# A minibinder at a helical face of bacterial P-II

A tyrosine, able both to stack and to hydrogen-bond, marks this site on the bacterial nitrogen regulatory protein P-II. It borders a hydrophobic patch rimmed by glutamates. Every structure and binding effect described here came from computation, not experiment.

Target sequence: MEFNLIICSSTLEEEIMGFFKSNGITSYTVLPMAVGSGNGGGTRFDNEIWPGQNMVIMVCLHEKQHEALRNLVSEYRKNDIREGLKLFTLGLKEVI

Starting binder, 82 residues: GKFSKKEVEKVIKKASKAETLKEADAARDELLKNGGSDKLQKKALSRILFRMLVIIEANVKDPDEKKKLAGKARKIIKKAAQ

A model of the two together, with the target as the first chain:
Amino acid sequence: MEFNLIICSSTLEEEIMGFFKSNGITSYTVLPMAVGSGNGGGTRFDNEIWPGQNMVIMVCLHEKQHEALRNLVSEYRKNDIREGLKLFTLGLKEVI
Amino acid sequence: GKFSKKEVEKVIKKASKAETLKEADAARDELLKNGGSDKLQKKALSRILFRMLVIIEANVKDPDEKKKLAGKARKIIKKAAQ
């Protein structure tokens, strides 16, 4: 089991919740409005986070759930026309 | 005429509930026929793509078939956004 941080455009909220429902993911935390430090303008960034336009989802996933999420994010990010979406997966040392 | 922001959101809401690729693609088709601003249309198409990929991940077991269907979905959405 690993810790996952999903950083995405707030416009994807309903779609991500639909993915969670479809995969039996019921235990997660949402920060519905992420405020960040100033970012330069640009038409497209792979890792860009915009203040007030992003949300952050924290979720611990089992192997099959993580595989499904990883595949979804990987395929989505291949498209030039997309909302912002990024996945960080970290090893867990301890959960109490 | 062209769809307002509210009408585009209704199409996206239908797509978010789609359980098959055919249902999700119907939302894409409805959007293209009725439009909206270029910005609204691209945002809607990007969310429809997300739902198509969710459906593929949920319903297709074979990794090679998943990749093929995902590629097709991206191609359909890219063409629609041109």

The binder's third helix lay across the site, with Leu49, Phe50 and Leu53 against that tyrosine, target Tyr76. Binder Lys43, Arg47 and Arg74 formed salt bridges with target Glu83, Glu15 and Glu75, respectively. Each mutant was made from, and compared with, the best binder so far, called the reference.

## 1. Positions 16 and 57

With p.Ser16Ala + p.Glu57Gln, predicted affinity decreased. Alanine in the binder's first helix could not keep serine's hydrogen bond to target Glu15. Gln57, in the third, hydrogen-bonded to the backbone of target Ala68 but left Asn71. Binder Lys43 also lost its salt bridge, which may have contributed.

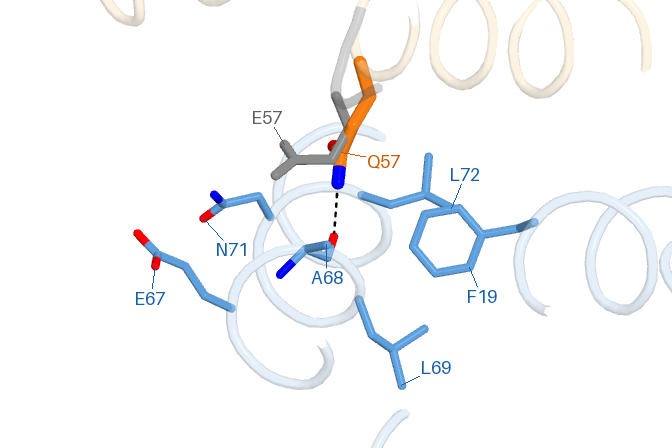
Close-up of p.Glu57Gln near target Ala68 and Asn71, with the old side chain gray, the new one orange and target residues blue. Dashes in these pictures mark polar contacts in a single prediction; only those that persist from model to model count as bonds in the text.

## 2. Positions 46 and 81

The mutant p.Ser46Lys + p.Ala81Leu came out far behind in the prediction. Binder Ser46 had hydrogen-bonded to target Tyr76 and Glu83 beside Arg82, while binder Ala81 had touched target Ile81. The binder docked differently, and neither replacement found a lasting partner. A long cation may be unwelcome beside the target's arginine.

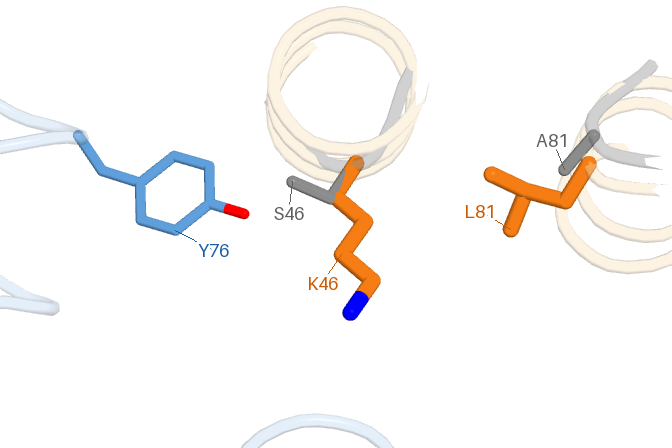
The edits p.Ser46Lys + p.Ala81Leu with target Tyr76, the old binder superposed on the new pose.

## 3. Positions 16 and 43

Predicted affinity rose with p.Ser16Ala + p.Lys43Arg, and this mutant became the reference. Ala16 gave up the bond to target Glu15, Arg43 kept the salt bridge to target Glu83, and binder Glu57 gained a hydrogen bond to target Asn71. Arginine's broad guanidinium group suits a carboxylate. Since mutant 1 also carried Ala16, the difference between the two lay at positions 43 and 57.

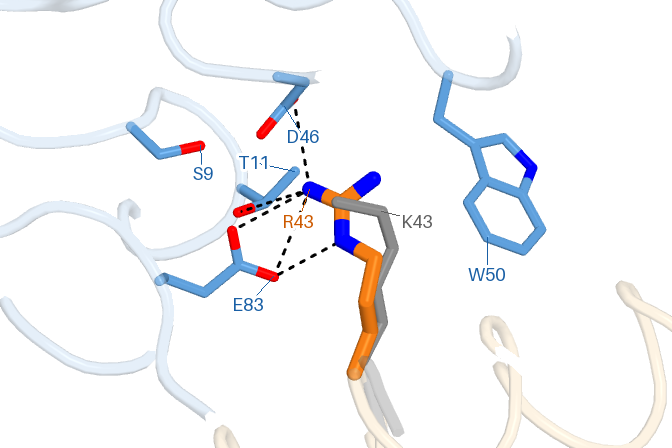
The edit p.Lys43Arg near target Thr11 and Glu83.

## 4. Positions 47 and 81

The pair p.Arg47Leu + p.Ala81Glu gave a much poorer predicted binder, with no reliable docking. Binder Arg47 had paired with target Glu15 and hydrogen-bonded to the backbone of Thr11, and leucine's side chain can do neither. That seems the likelier cause, as binder Ala81 had only grazed target Ile81.

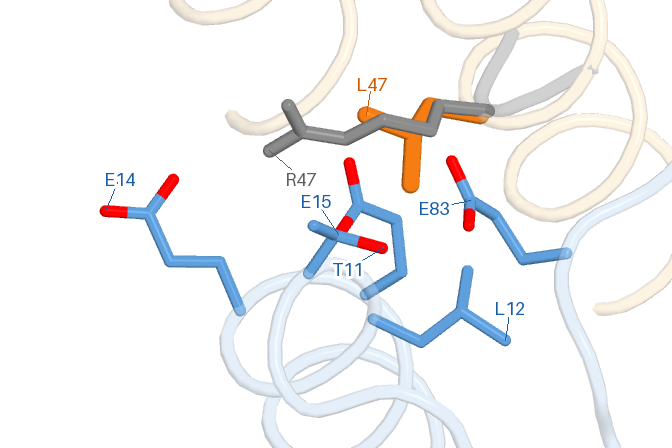
The edit p.Arg47Leu, superposed on the earlier pose, near target Thr11 and Glu15.

## 5. Positions 12 and 37

The mutant p.Ile12Val + p.Ser37Asp was predicted to bind more tightly and was carried forward. Binder residue 12 only brushed target Glu15 before and after, and loop residue 37 stayed clear of the target. Binder Arg51 gained a hydrogen bond to target Ser22, but the edited residues' own contacts do not explain the improvement.

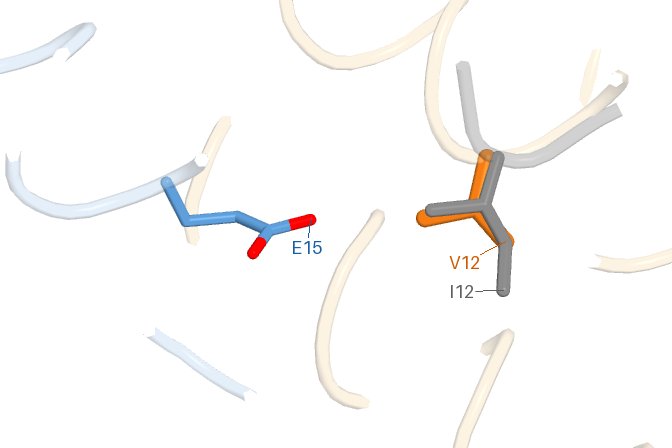
The edit p.Ile12Val beside target Glu15.

## 6. Positions 50 and 74

Predicted affinity fell sharply with p.Phe50Asp + p.Arg74Tyr, and the model could not place the binder with confidence. Binder Phe50 had nestled among target Leu12, Glu15, Ile16, Leu72, Tyr76 and Leu85, where burying a carboxylate should be costly. Tyrosine in the binder's fourth helix also removed the charge that had paired with target Glu75.

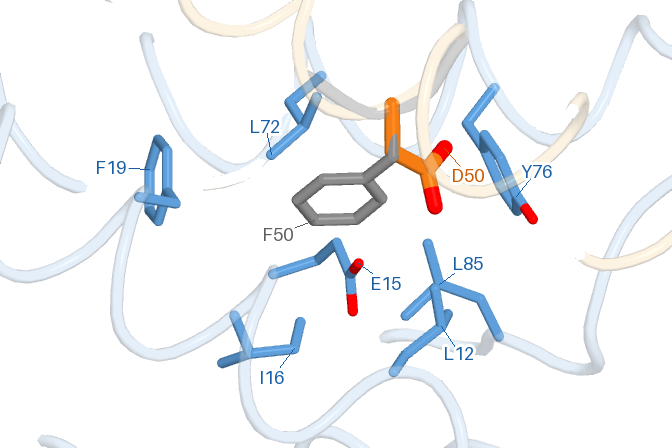
The edit p.Phe50Asp, superposed on the earlier pose, among target Leu12, Ile16, Leu72, Tyr76 and Leu85.

## 7. Positions 9 and 49

The combination p.Glu9Gln + p.Leu49Asn was a poorer predicted binder. Binder residue 9 stayed off the interface. Leu49 had rested on target Tyr76 and Asn79, whereas asparagine only hydrogen-bonded to the latter. That bond apparently did not repay the lost cover over the ring.

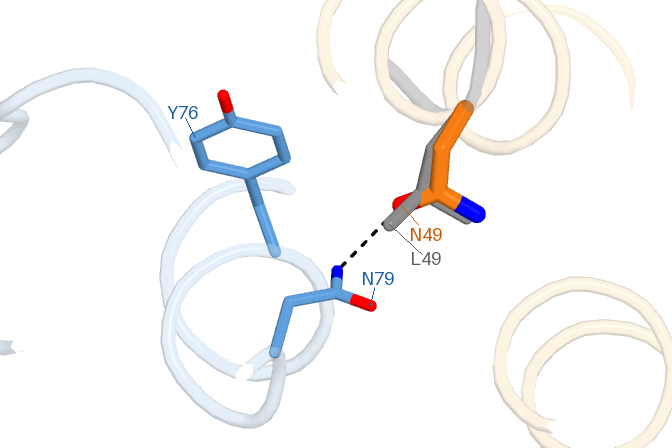
The edit p.Leu49Asn with target Tyr76 and Asn79.

## 8. Positions 46 and 63

For p.Ser46Ile + p.Pro63Ala, predicted affinity decreased. Binder residue 63 had no steady partner either way. Ile46 added target Tyr76 and Ile81 to serine's contact with Arg82, but binder Leu49 left target Tyr76 and binder Phe50 left target Leu12. The added bulk may have unseated these neighbors.

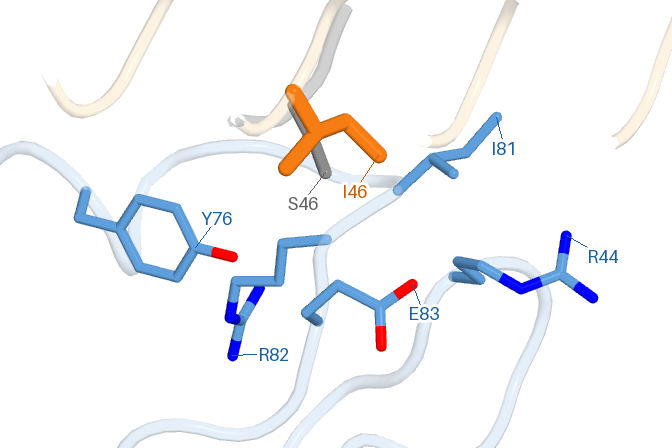
The edit p.Ser46Ile near target Tyr76, Ile81 and Arg82.

## 9. Positions 9 and 57

The mutant p.Glu9Lys + p.Glu57Tyr was predicted to bind far more weakly. Lys9 remained away from the target. Tyr57 lay against target Asn71 and Glu75, giving up glutamate's contact with Ala68 and hydrogen bond to Asn71. The ring may fit this edge poorly, although the pair also made the binder more positive.

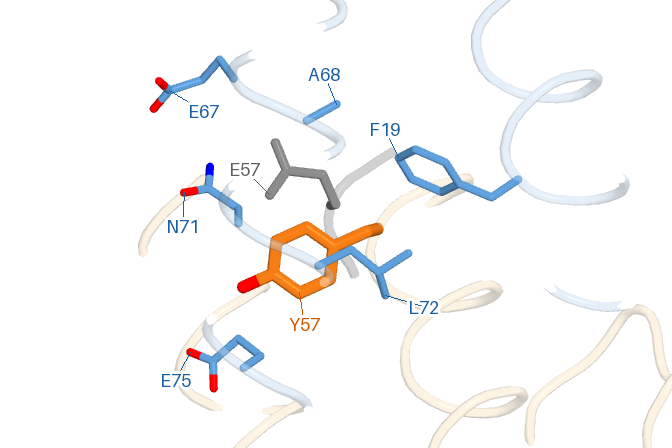
The edit p.Glu57Tyr near target Ala68, Asn71 and Glu75.

## 10. Positions 19 and 50

With p.Glu19Asp + p.Phe50Ile, predicted affinity was essentially unchanged, and the reference stood. The binder shifted, and Ile50 moved from the hydrophobic patch to target Glu75, Tyr76, Asn79 and Ile81. In a previously unengaged binder loop, Asp19 formed a salt bridge with target Lys21. The new contacts may have offset those lost.

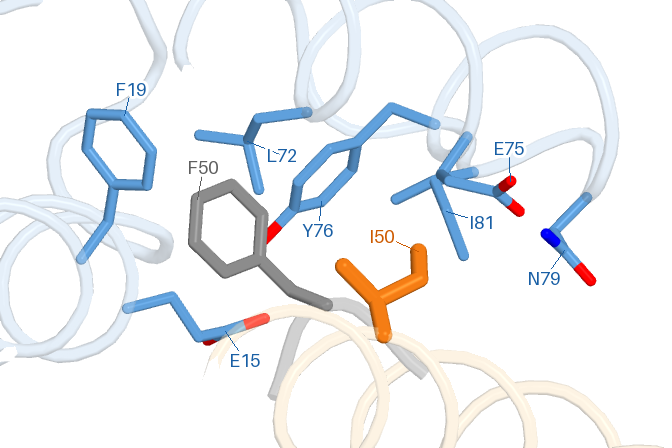
The edit p.Phe50Ile with target Glu75, Tyr76, Asn79 and Ile81.

## 11. Positions 9 and 57

The charge reversals p.Glu9Arg + p.Glu57Arg came out far behind in the prediction. Arg9 merely grazed target Ile49. Arg57 touched target Ala68, Asn71 and Leu72, but hydrogen-bonded to the Ala68 backbone instead of Asn71. Gln57 had found that same backbone, also without a predicted benefit.

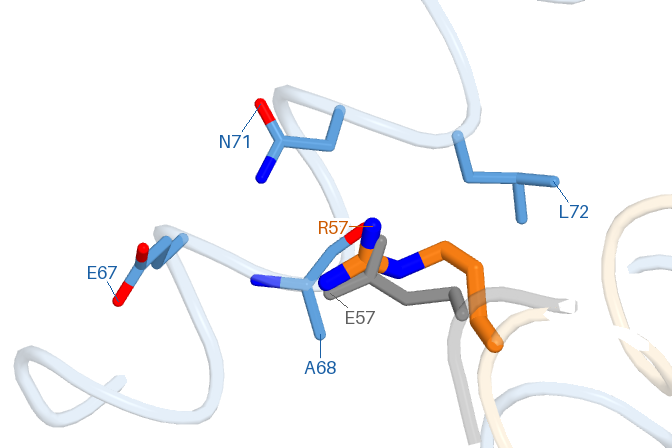
The edit p.Glu57Arg near target Ala68, Asn71 and Leu72.

## 12. Positions 57 and 70

Predicted affinity fell steeply for p.Glu57Asp + p.Ala70Leu. The shorter Asp57 abandoned target Ala68 and Asn71 for a hydrogen bond to Asn23, suggesting that reach matters as well as charge. Binder Ala70 had sat against target Glu75, which the larger leucine only skimmed. Either edit could have been responsible.

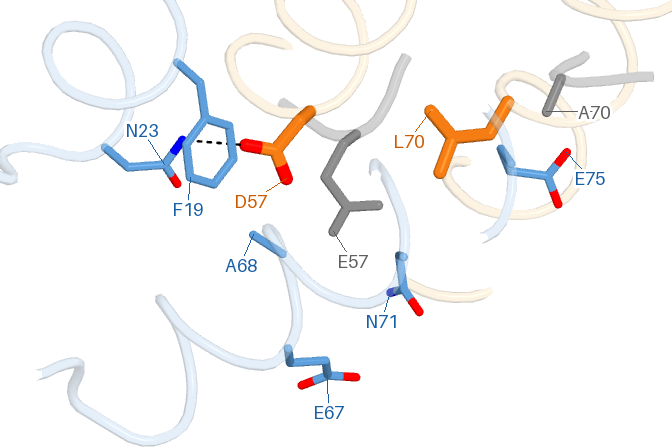
The edits p.Glu57Asp + p.Ala70Leu with target Asn23, Ala68, Asn71 and Glu75.

## 13. Positions 16 and 49

The mutant p.Ala16Val + p.Leu49Lys was a much poorer predicted binder. Val16 made fuller contact with target Glu15. Lys49, like Asn49 earlier, hydrogen-bonded to target Asn79 and left Tyr76, again suggesting that a polar group cannot replace leucine's packing.

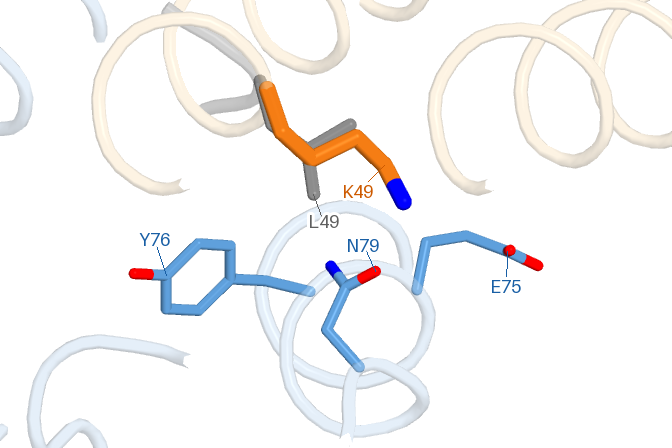
The edit p.Leu49Lys beside target Tyr76 and Asn79.

## 14. Positions 49 and 51

The edits p.Leu49Ile + p.Arg51Lys lowered predicted affinity. Ile49 lost target Tyr76 and scarcely reached Asn79, so leucine's shape probably counted alongside its hydrophobicity. Lys51 exchanged arginine's hydrogen bond to target Ser22 for contact with Glu15.

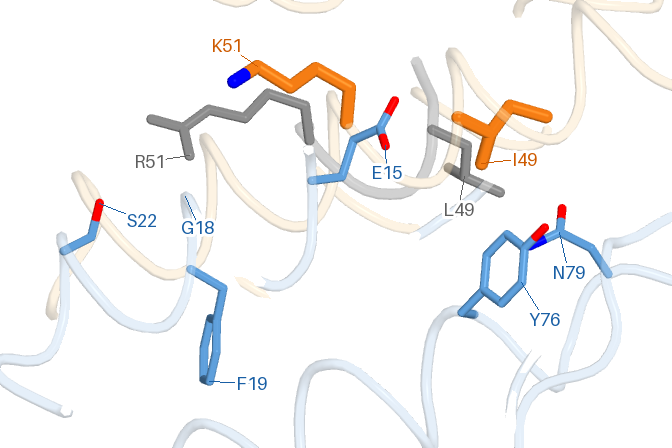
The edits p.Leu49Ile + p.Arg51Lys with target Glu15, Ser22, Tyr76 and Asn79.

## 15. Positions 46 and 74

With p.Ser46Asp + p.Arg74Asn, the binder was predicted to bind much more weakly. Asp46 gained a salt bridge to target Arg82 and hydrogen bonds to the backbone there. Asn74 hydrogen-bonded to target Asn79 and the Glu75 backbone, but lost arginine's salt bridge, and binder Phe50 left target Leu12. The new polar bonds perhaps could not repay these losses and the cost of shedding water.

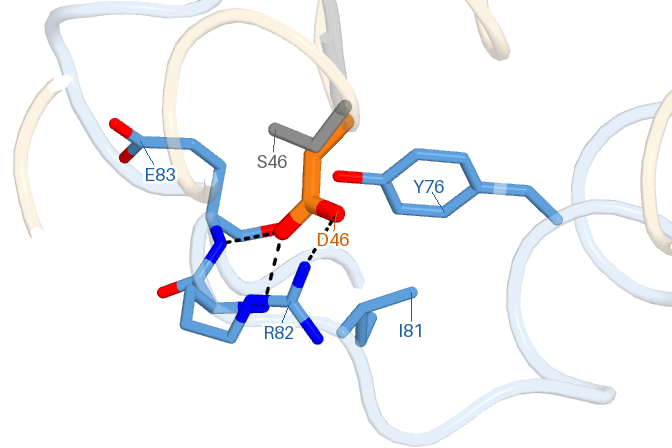
The edit p.Ser46Asp near target Ile81, Arg82 and Glu83.

## 16. Positions 46 and 50

Predicted affinity decreased greatly with p.Ser46Ile + p.Phe50Met. The pose shifted, and Ile46 traded target Arg82 for Ile81. Met50 touched only target Glu75 and Tyr76, vacating the hydrophobic patch much as Ile50 had. Since Ile46 had already appeared in a poorer predicted binder, methionine may not have been the sole cause.

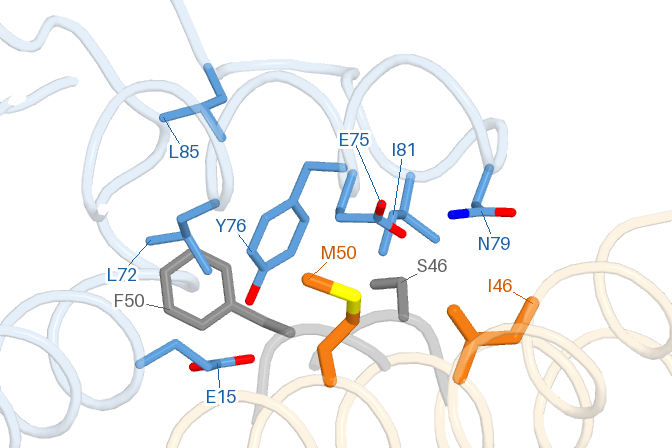
The edits p.Phe50Met + p.Ser46Ile with target Glu75, Tyr76 and Ile81.

## 17. Positions 43 and 49

The pair p.Arg43Met + p.Leu49Pro came out far behind in the prediction, with no dependable pose. Methionine could not supply binder Arg43's salt bridge to target Glu83 or its hydrogen bond to Thr11. Proline removed the leucine covering target Tyr76 and may have distorted the binder's third helix.

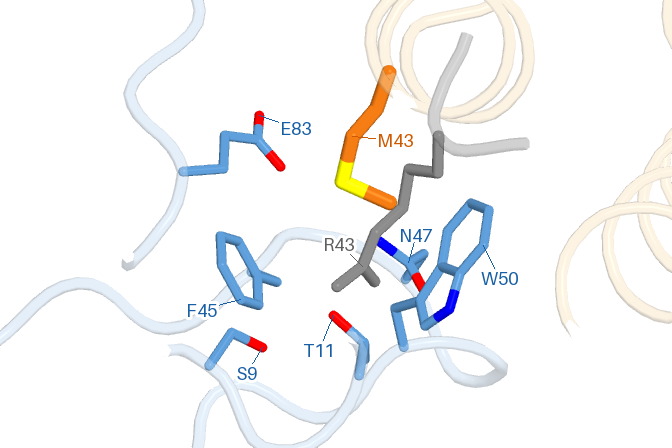
The edit p.Arg43Met near target Thr11 and Glu83.

## What the predictions favor

The best design was mutant 5, carrying p.Ile12Val + p.Ser16Ala + p.Ser37Asp + p.Lys43Arg. It was a far better predicted binder than the start, with a confidently modelled interface.

Final binder: GKFSKKEVEKVVKKAAKAETLKEADAARDELLKNGGDDKLQKRALSRILFRMLVIIEANVKDPDEKKKLAGKARKIIKKAAQ

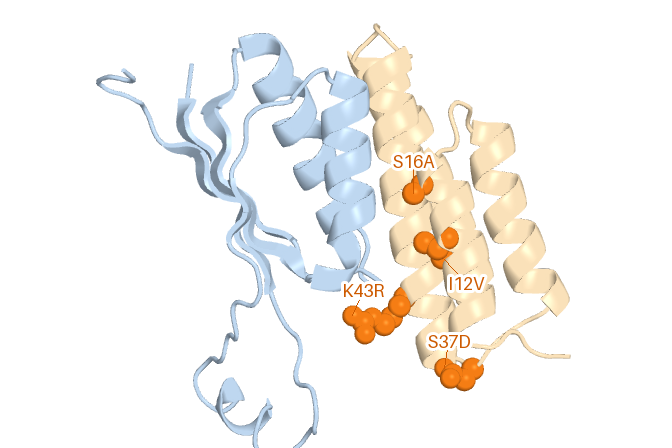
The final complex, with the target pale blue, the binder pale orange and side chains that differ from the start as orange spheres.

Because edits came in pairs, single-position preferences remain inferences. The predictions favored a hydrophobic center on the binder's third helix: Leu49 and Leu53 over target Tyr76, Val54 on target Phe19 and Leu72, and Phe50 in the patch. Isoleucine at 50 held level only alongside Asp19, in a shifted pose.

Around that center, they favored binder arginines at 43, 47 and 74 facing target Glu83, Glu15 and Glu75, and at 51 reaching target Ser22. Binder position 57 did best with glutamate, long enough to bond to target Asn71, and position 46 with a small serine.

The changes to avoid, on these predictions, were charge at binder position 50, polar residues, isoleucine or proline at 49, larger residues at 46, and removal of the arginines' charge. New hydrogen bonds did not rescue mutants that had disturbed the packing around target Tyr76.